Mutations in a nanobody designed against ribosome-binding factor A

The target is ribosome-binding factor A from Bacteroidota.

Target sequence: MESLRQRKVSRLIQKELSIIFQKQSLGLFGVKFISITIVRVSQDLSVAKVYLSFIDSIENKKDLLIKINKSNSKIRNLLSRNVRSSLKKIPELRFFIDDSFDYYKKINSLLSKNEK

Starting nanobody, numbered sequentially along the chain: QVQLVESGGGLVQPGGSLRLSCAASGSTFSDYDMGWYRQAPGKQRELVAHINSYGFAYYADSVKGRFTISRDNAKNTVYLQMNSLKPEDTAVYYCNELRFVLSDDDRVIPLIGDSWGQGTQVTVSS

Predicted complex (target, then binder):
Amino acid sequence: MESLRQRKVSRLIQKELSIIFQKQSLGLFGVKFISITIVRVSQDLSVAKVYLSFIDSIENKKDLLIKINKSNSKIRNLLSRNVRSSLKKIPELRFFIDDSFDYYKKINSLLSKNEK
Amino acid sequence: QVQLVESGGGLVQPGGSLRLSCAASGSTFSDYDMGWYRQAPGKQRELVAHINSYGFAYYADSVKGRFTISRDNAKNTVYLQMNSLKPEDTAVYYCNELRFVLSDDDRVIPLIGDSWGQGTQVTVSS
């Protein structure tokens, strides 16, 4: 269960990383659309797990993740510039592939009927 | 609790255009992803388009290239621009919040908000 501080830091990182990917992903990775679906920060705020969705059909998602991981230091530096007024230490970033939109396409009724 | 009011539907000829609006009442609209859904008679509600809180969009294959989702966080409003409408687009259209949660085994699971608005009827007929 995340603390309130973990949730606030996670939302801040998700927001700022989304801006960074929106501006940089085509230049760095050759991909226009990388969405961040979840950021989960460790209890001591030292590590942030970042889940990346490639909503459009992207071949070789694992190869793209390798490119993103090679740019980890650059991404983290850009994040640091954007959040330095809010965070004194920037967590280590760990990137993961998120297939939730592929799953989402297969389930047209996404629990909507069960809400009633 | 968020209330959602859809508007902009109507009767339109095939090939026509409509722009739907979704007004959300709530203090945290800019923090949530938003989606447009549709439900035709006798069918289950399906996702049509999704926009995250930072403006990144996703579309169902059946509407890709014809529909555009957008948001105005200052007005707490989401829009769906529908072009080149076809009879199979006939449905009641709804908006809702979307959240993502992490399961115990680190799988990302999408969750739709608990309440729906009344929706707005779109009818494409000659």

All structures and outcomes here are computed predictions, untested by experiment.

The first variant changes the binder's F to K at position 56 and I to A at position 112. F56 rests against target F33, I34 and S35, while I112 has no lasting contact. Put simply, the pair is predicted to make the binder stick less tightly and is dropped. The variant cannot be placed reliably, perhaps because lysine suits the hydrophobic patch poorly.

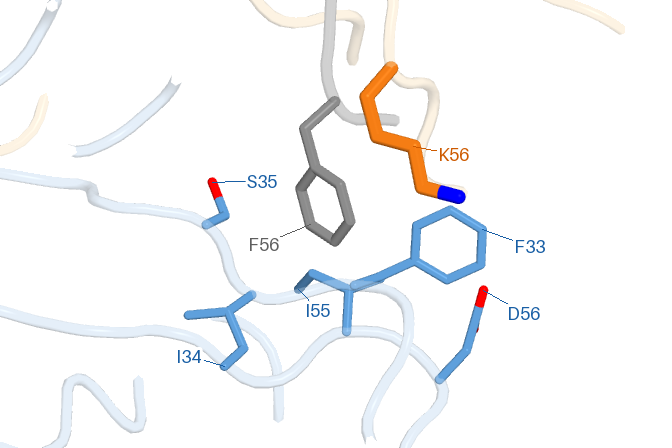
F to K at position 56 near target F33, I34 and S35, with the old side chain gray, the new orange and target residues blue. These views use one predicted model apiece and draw its polar contacts as dashes; a bond that most other predictions lack is treated as absent in the text.

The next mutation is L to I at position 102, where leucine touches target I38 and Y51. The binder carrying it matches the starting design in predicted binding, so leucine stays. Isoleucine reaches the same two residues, suggesting that either hydrophobic shape fits.

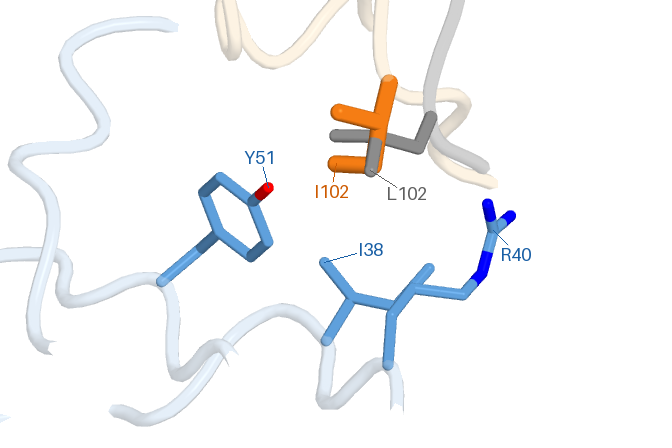
L to I at position 102 near target I38, R40 and Y51.

Another variant changes F to L at positions 56 and 100. Binder F56 meets target F33, I34 and S35, and binder F100 meets target T37, I38 and S100. The prediction is that these mutations may render the binder less potent, and neither is kept. No reliable complex emerges; leucine may cover too little surface at one or both sites.

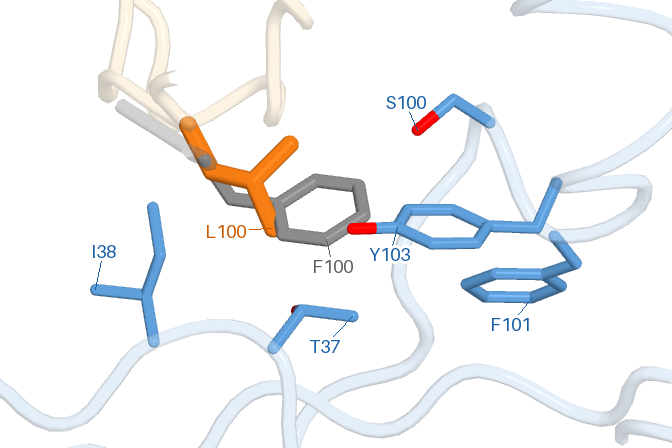
F to L at position 100 near target T37, I38 and S100.

F to L at position 100 is then paired with L to N at position 102. Both original residues touch target I38. With the starting design as the baseline, the pair lowers predicted affinity and is dropped. The placement is uncertain, but reduced hydrophobic cover around target I38 is a plausible cause.

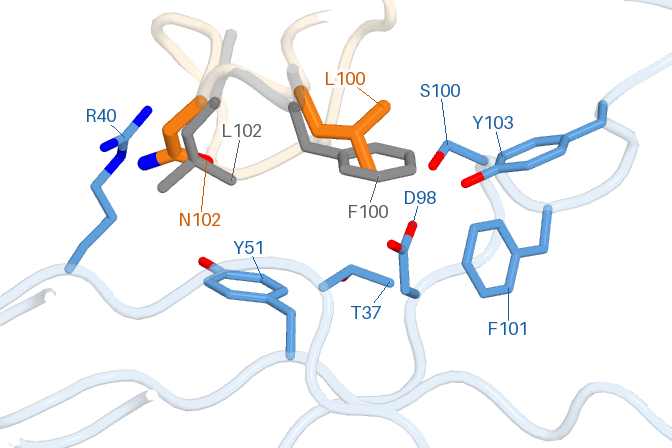
F to L at position 100 and L to N at position 102 near target T37, Y51 and S100.

Next come I to V at position 112 and D to N at position 114, where neither original residue holds a steady contact. The computed result: binding is up, and this becomes the best design so far. Binder V112 now meets target Y104, while N114 stays free. The added nonpolar contact may help, though its effect cannot be separated from the loss of a negative charge.

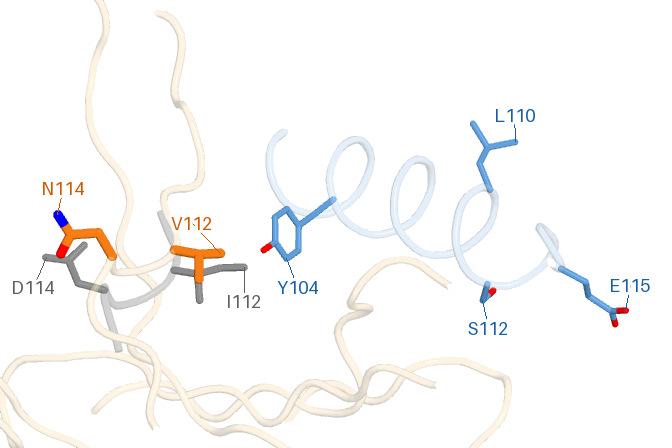
I to V at position 112 and D to N at position 114 near target Y104 and E115.

On that design, Y to R at position 54 joins F to M at position 100. Binder Y54 hydrogen-bonds to the backbone of target R11 and touches Q14 and K15; binder F100 contacts target T37, I38, S100 and F101. The binder is expected to stick far less tightly, and both mutations are discarded. No dependable structure results. Losing two rings may be costly, as may placing arginine near the target's positive R11 and K15.

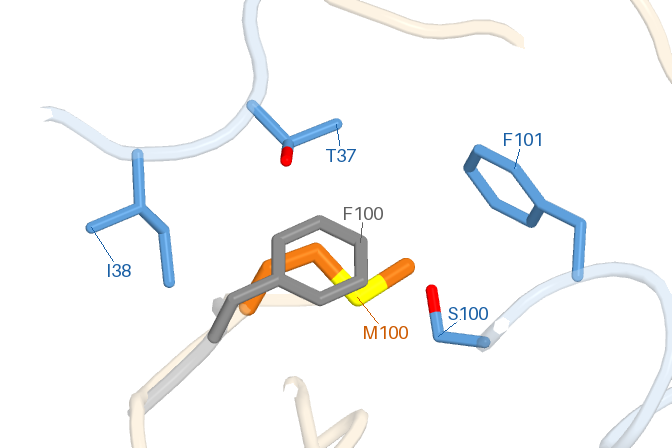
F to M at position 100 near target T37, I38, S100 and F101.

P to V at position 110 replaces a proline lying against target Y103 and Y104. This binder falls far short of the best design so far in predicted binding, so proline stays. Its contacts are unresolved; proline's rigidity may help shape the CDR3 loop in this sequence.

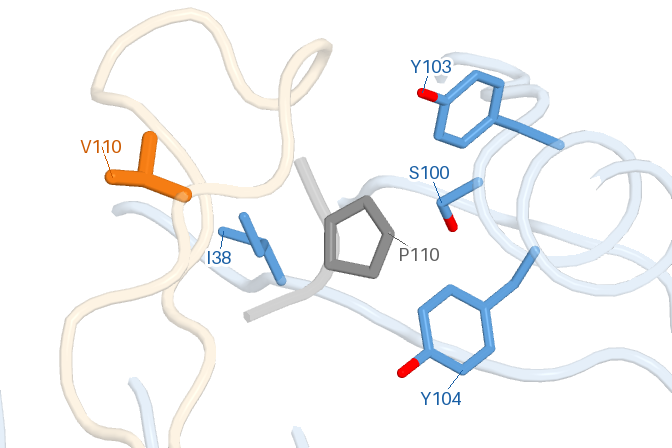
P to V at position 110, overlaid on the earlier pose, near target Y103 and Y104.

S to R at position 53 replaces a serine that only grazes target R11. By prediction, the mutation may render the binder more potent, and it is carried forward. Arginine merely brushes target Q14 and T37, but the binder shifts. Its N52 gains a hydrogen bond to target S35 and contact with I55, and its L47 reaches target N108, while its Y54 and F56 lose some contacts. The benefit therefore seems indirect.

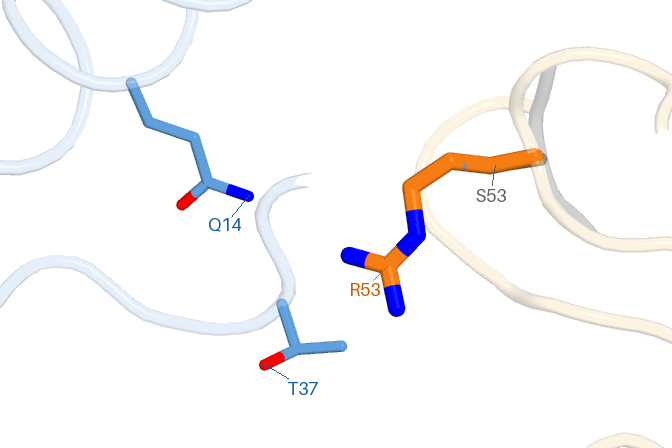
S to R at position 53 near target Q14 and T37, with the old binder overlaid on the new pose.

R to N at position 53 then replaces that lightly engaged arginine. Against the best design so far, it lowers modelled affinity, so arginine stays. Asparagine finds no steady partner, and the binder shifts again, losing the contacts its N52 and L47 had gained. New ones, including a salt bridge from binder R45 to target E115, apparently do not compensate.

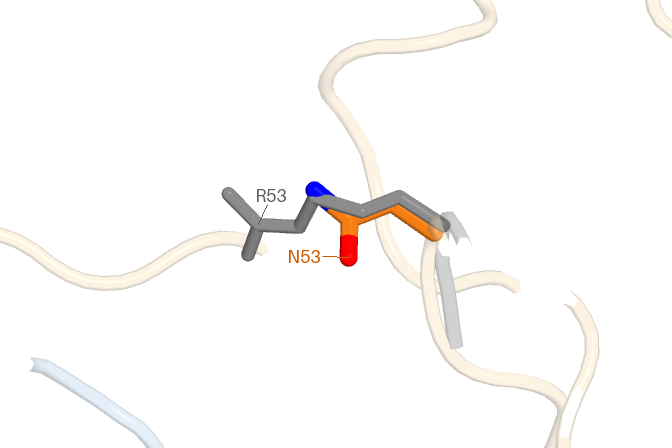
R to N at position 53, with the old binder overlaid on the new pose.

F to Y at position 100 comes with V to I at position 108. Both original residues touch target I38 and S100, and the valine also meets target Y51 and D98. The prediction: binding is sharply down, and the pair is dropped. The complex is poorly defined, but both side chains grow, so crowding is possible.

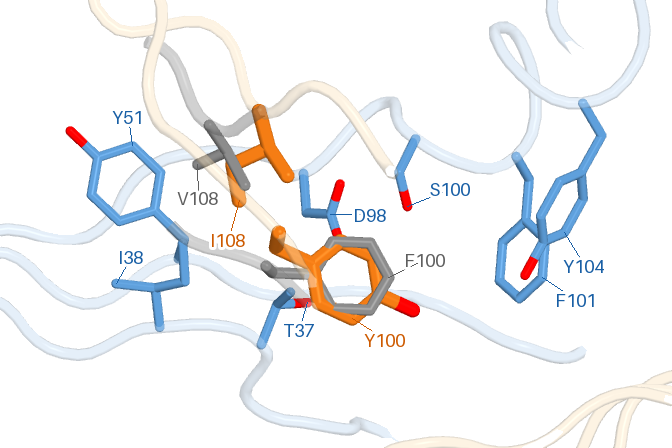
F to Y at position 100 and V to I at position 108 near target I38, Y51 and S100.

The next variant combines D to R at position 31 with F to I at position 56. Binder D31 forms a salt bridge with target R11, and binder F56 now touches target F33 and I55. Put simply, the binder is predicted to stick more tightly, and both mutations are kept. Its R31 has no steady contact, but in a shifted pose its I56 meets target S18, I19 and Q22. Binder L47 moves onto target I55 and F101, and binder N52 now hydrogen-bonds to target S18. Isoleucine may suit this helical surface, although neither mutation is tested alone.

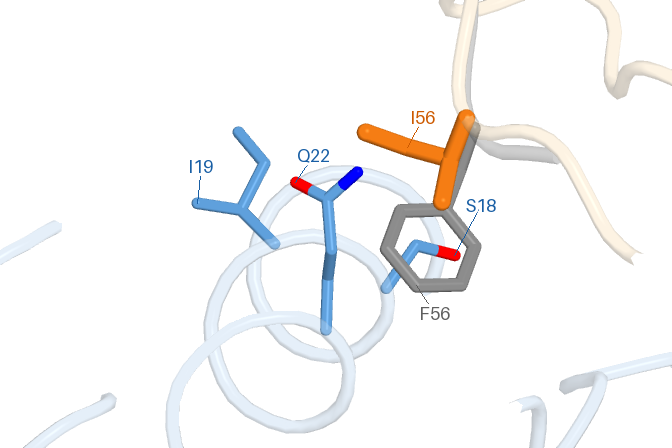
F to I at position 56 near target S18, I19 and Q22, with the old binder overlaid on the new pose.

R to K at position 53 is tried with P to V at position 110. The arginine sits near the like-charged target R11, and the proline touches target S100 and Y104. This binder greatly underperforms the best design so far in computed binding and is set aside. It cannot be placed reliably, and the earlier valine result suggests that lysine need not be responsible.

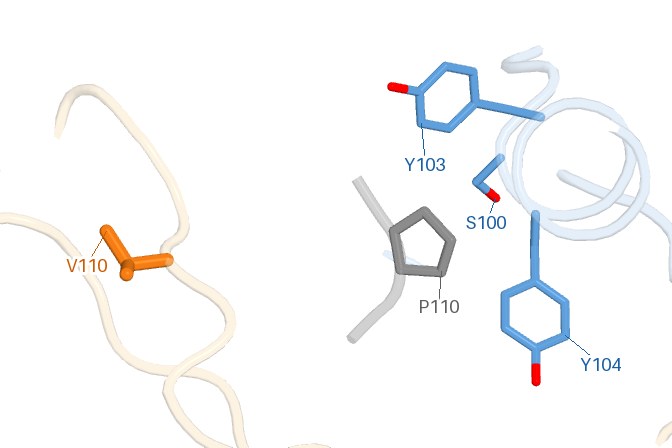
P to V at position 110, overlaid on the earlier pose, near target S100, Y103 and Y104.

P to V at position 110 is next combined with G to P at position 113, where glycine makes no stable contact. The pair may leave the binder about equally potent, by prediction, and is not adopted. Valine contacts target S100, F101 and Y104. The new proline has no steady partner and may instead support the loop's shape.

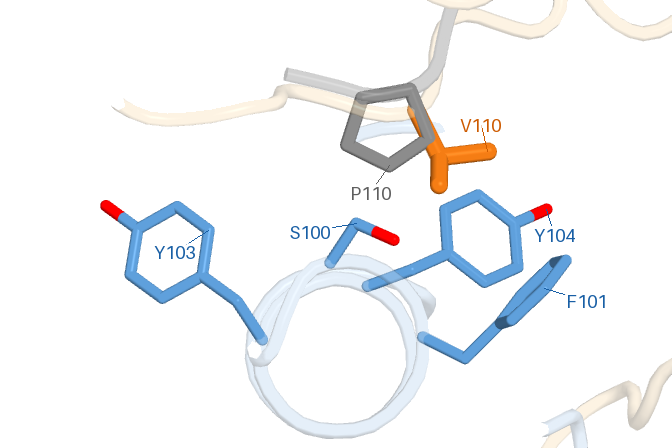
P to V at position 110 near target S100, F101 and Y104.

P to V at position 110 is then made alone, again replacing the proline beside target S100 and Y104. With the best design so far as the baseline, it greatly lowers predicted affinity and is rejected. No clear binding mode remains, implying that proline at position 113 offsets the loss in the preceding variant.

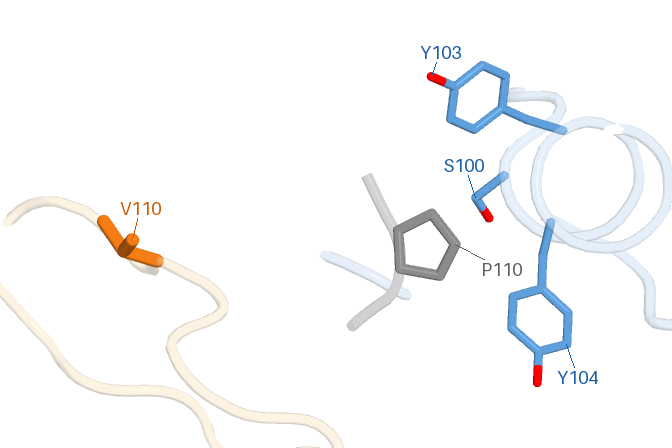
P to V at position 110, overlaid on the earlier pose, near target S100 and Y104.

V to T at position 108 alters a residue touching target I38, Y51, D98 and S100. The modelled result: binding is about flat, and valine stays. Threonine contacts target T37, I38 and Y51 and hydrogen-bonds to D98 and S100. It preserves valine's size, and its new bonds may just repay the cost of burying a hydroxyl.

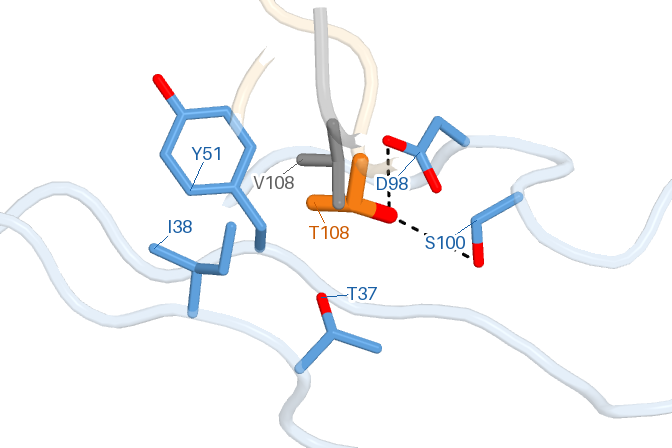
V to T at position 108 near target I38, Y51, D98 and S100.

Another variant pairs P to V at position 110 with L to I at position 111, where leucine has no lasting target contact. The binder is predicted to stick far less tightly, and the pair is dropped. Its placement is unresolved, and the neighboring isoleucine apparently cannot make up for losing proline.

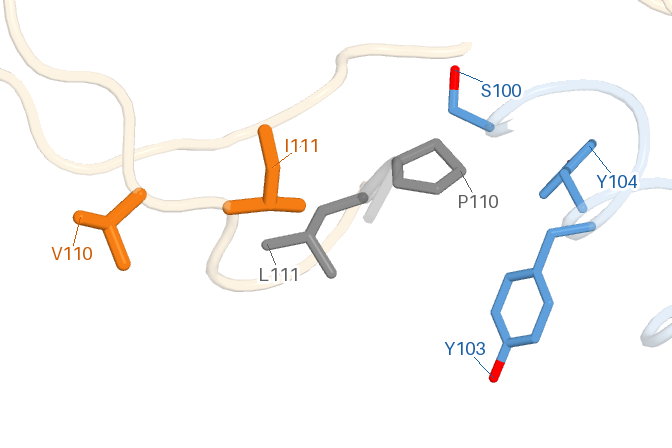
P to V at position 110 and L to I at position 111, overlaid on the earlier pose, near target S100, Y103 and Y104.

P to V at position 110 is also paired with N to D at position 114, where asparagine lacks a steady partner. This binder roughly matches the best design so far in predicted binding and is not adopted. Valine again meets target S100, F101 and Y104. The restored aspartate appears to compensate, but it has no steady contact to explain how.

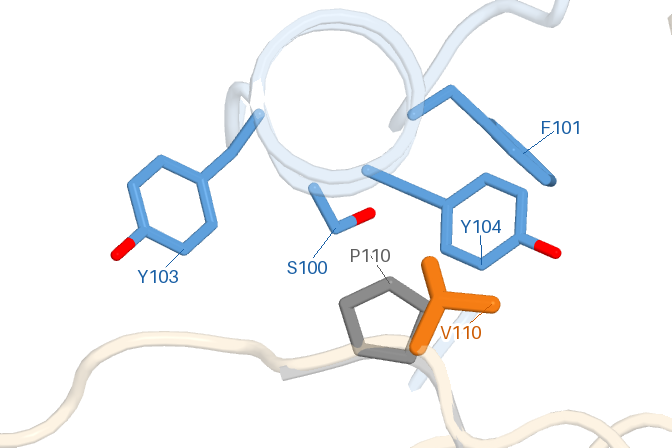
P to V at position 110 near target S100, F101, Y103 and Y104.

The best design overall carries R31, R53, I56, V112 and N114 and is predicted to bind far better than the start.

Final sequence: QVQLVESGGGLVQPGGSLRLSCAASGSTFSRYDMGWYRQAPGKQRELVAHINRYGIAYYADSVKGRFTISRDNAKNTVYLQMNSLKPEDTAVYYCNELRFVLSDDDRVIPLVGNSWGQGTQVTVSS

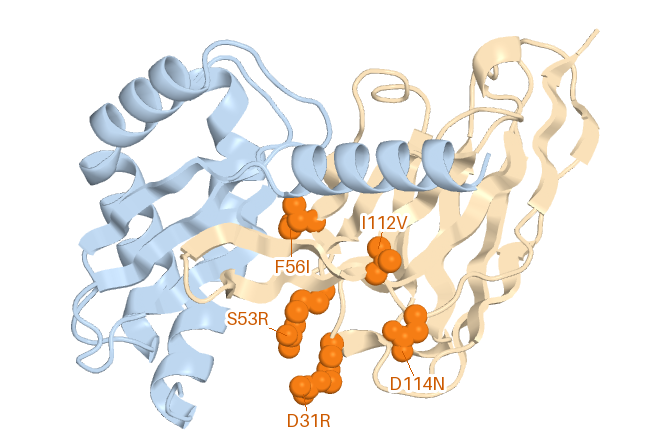
The final complex, with the target pale blue, the binder pale orange and the changed side chains as orange spheres.

The predictions favor a largely hydrophobic CDR3, with binder F100, L102 and V108 around target I38, binder P110 and V112 against target Y104, and binder D106 pairing with target K49. Position 102 accepts isoleucine, and position 108 accepts threonine. In CDR2, they favor arginine over serine or asparagine at position 53, tyrosine at 54 and, together with R31, isoleucine at 56 against the target helix. They argue against replacing binder F100, although it is only changed alongside other residues, and against enlarging positions 100 and 108 together. Valine at position 110 is best avoided unless accompanied by P113 or D114, and even then it brings no predicted gain.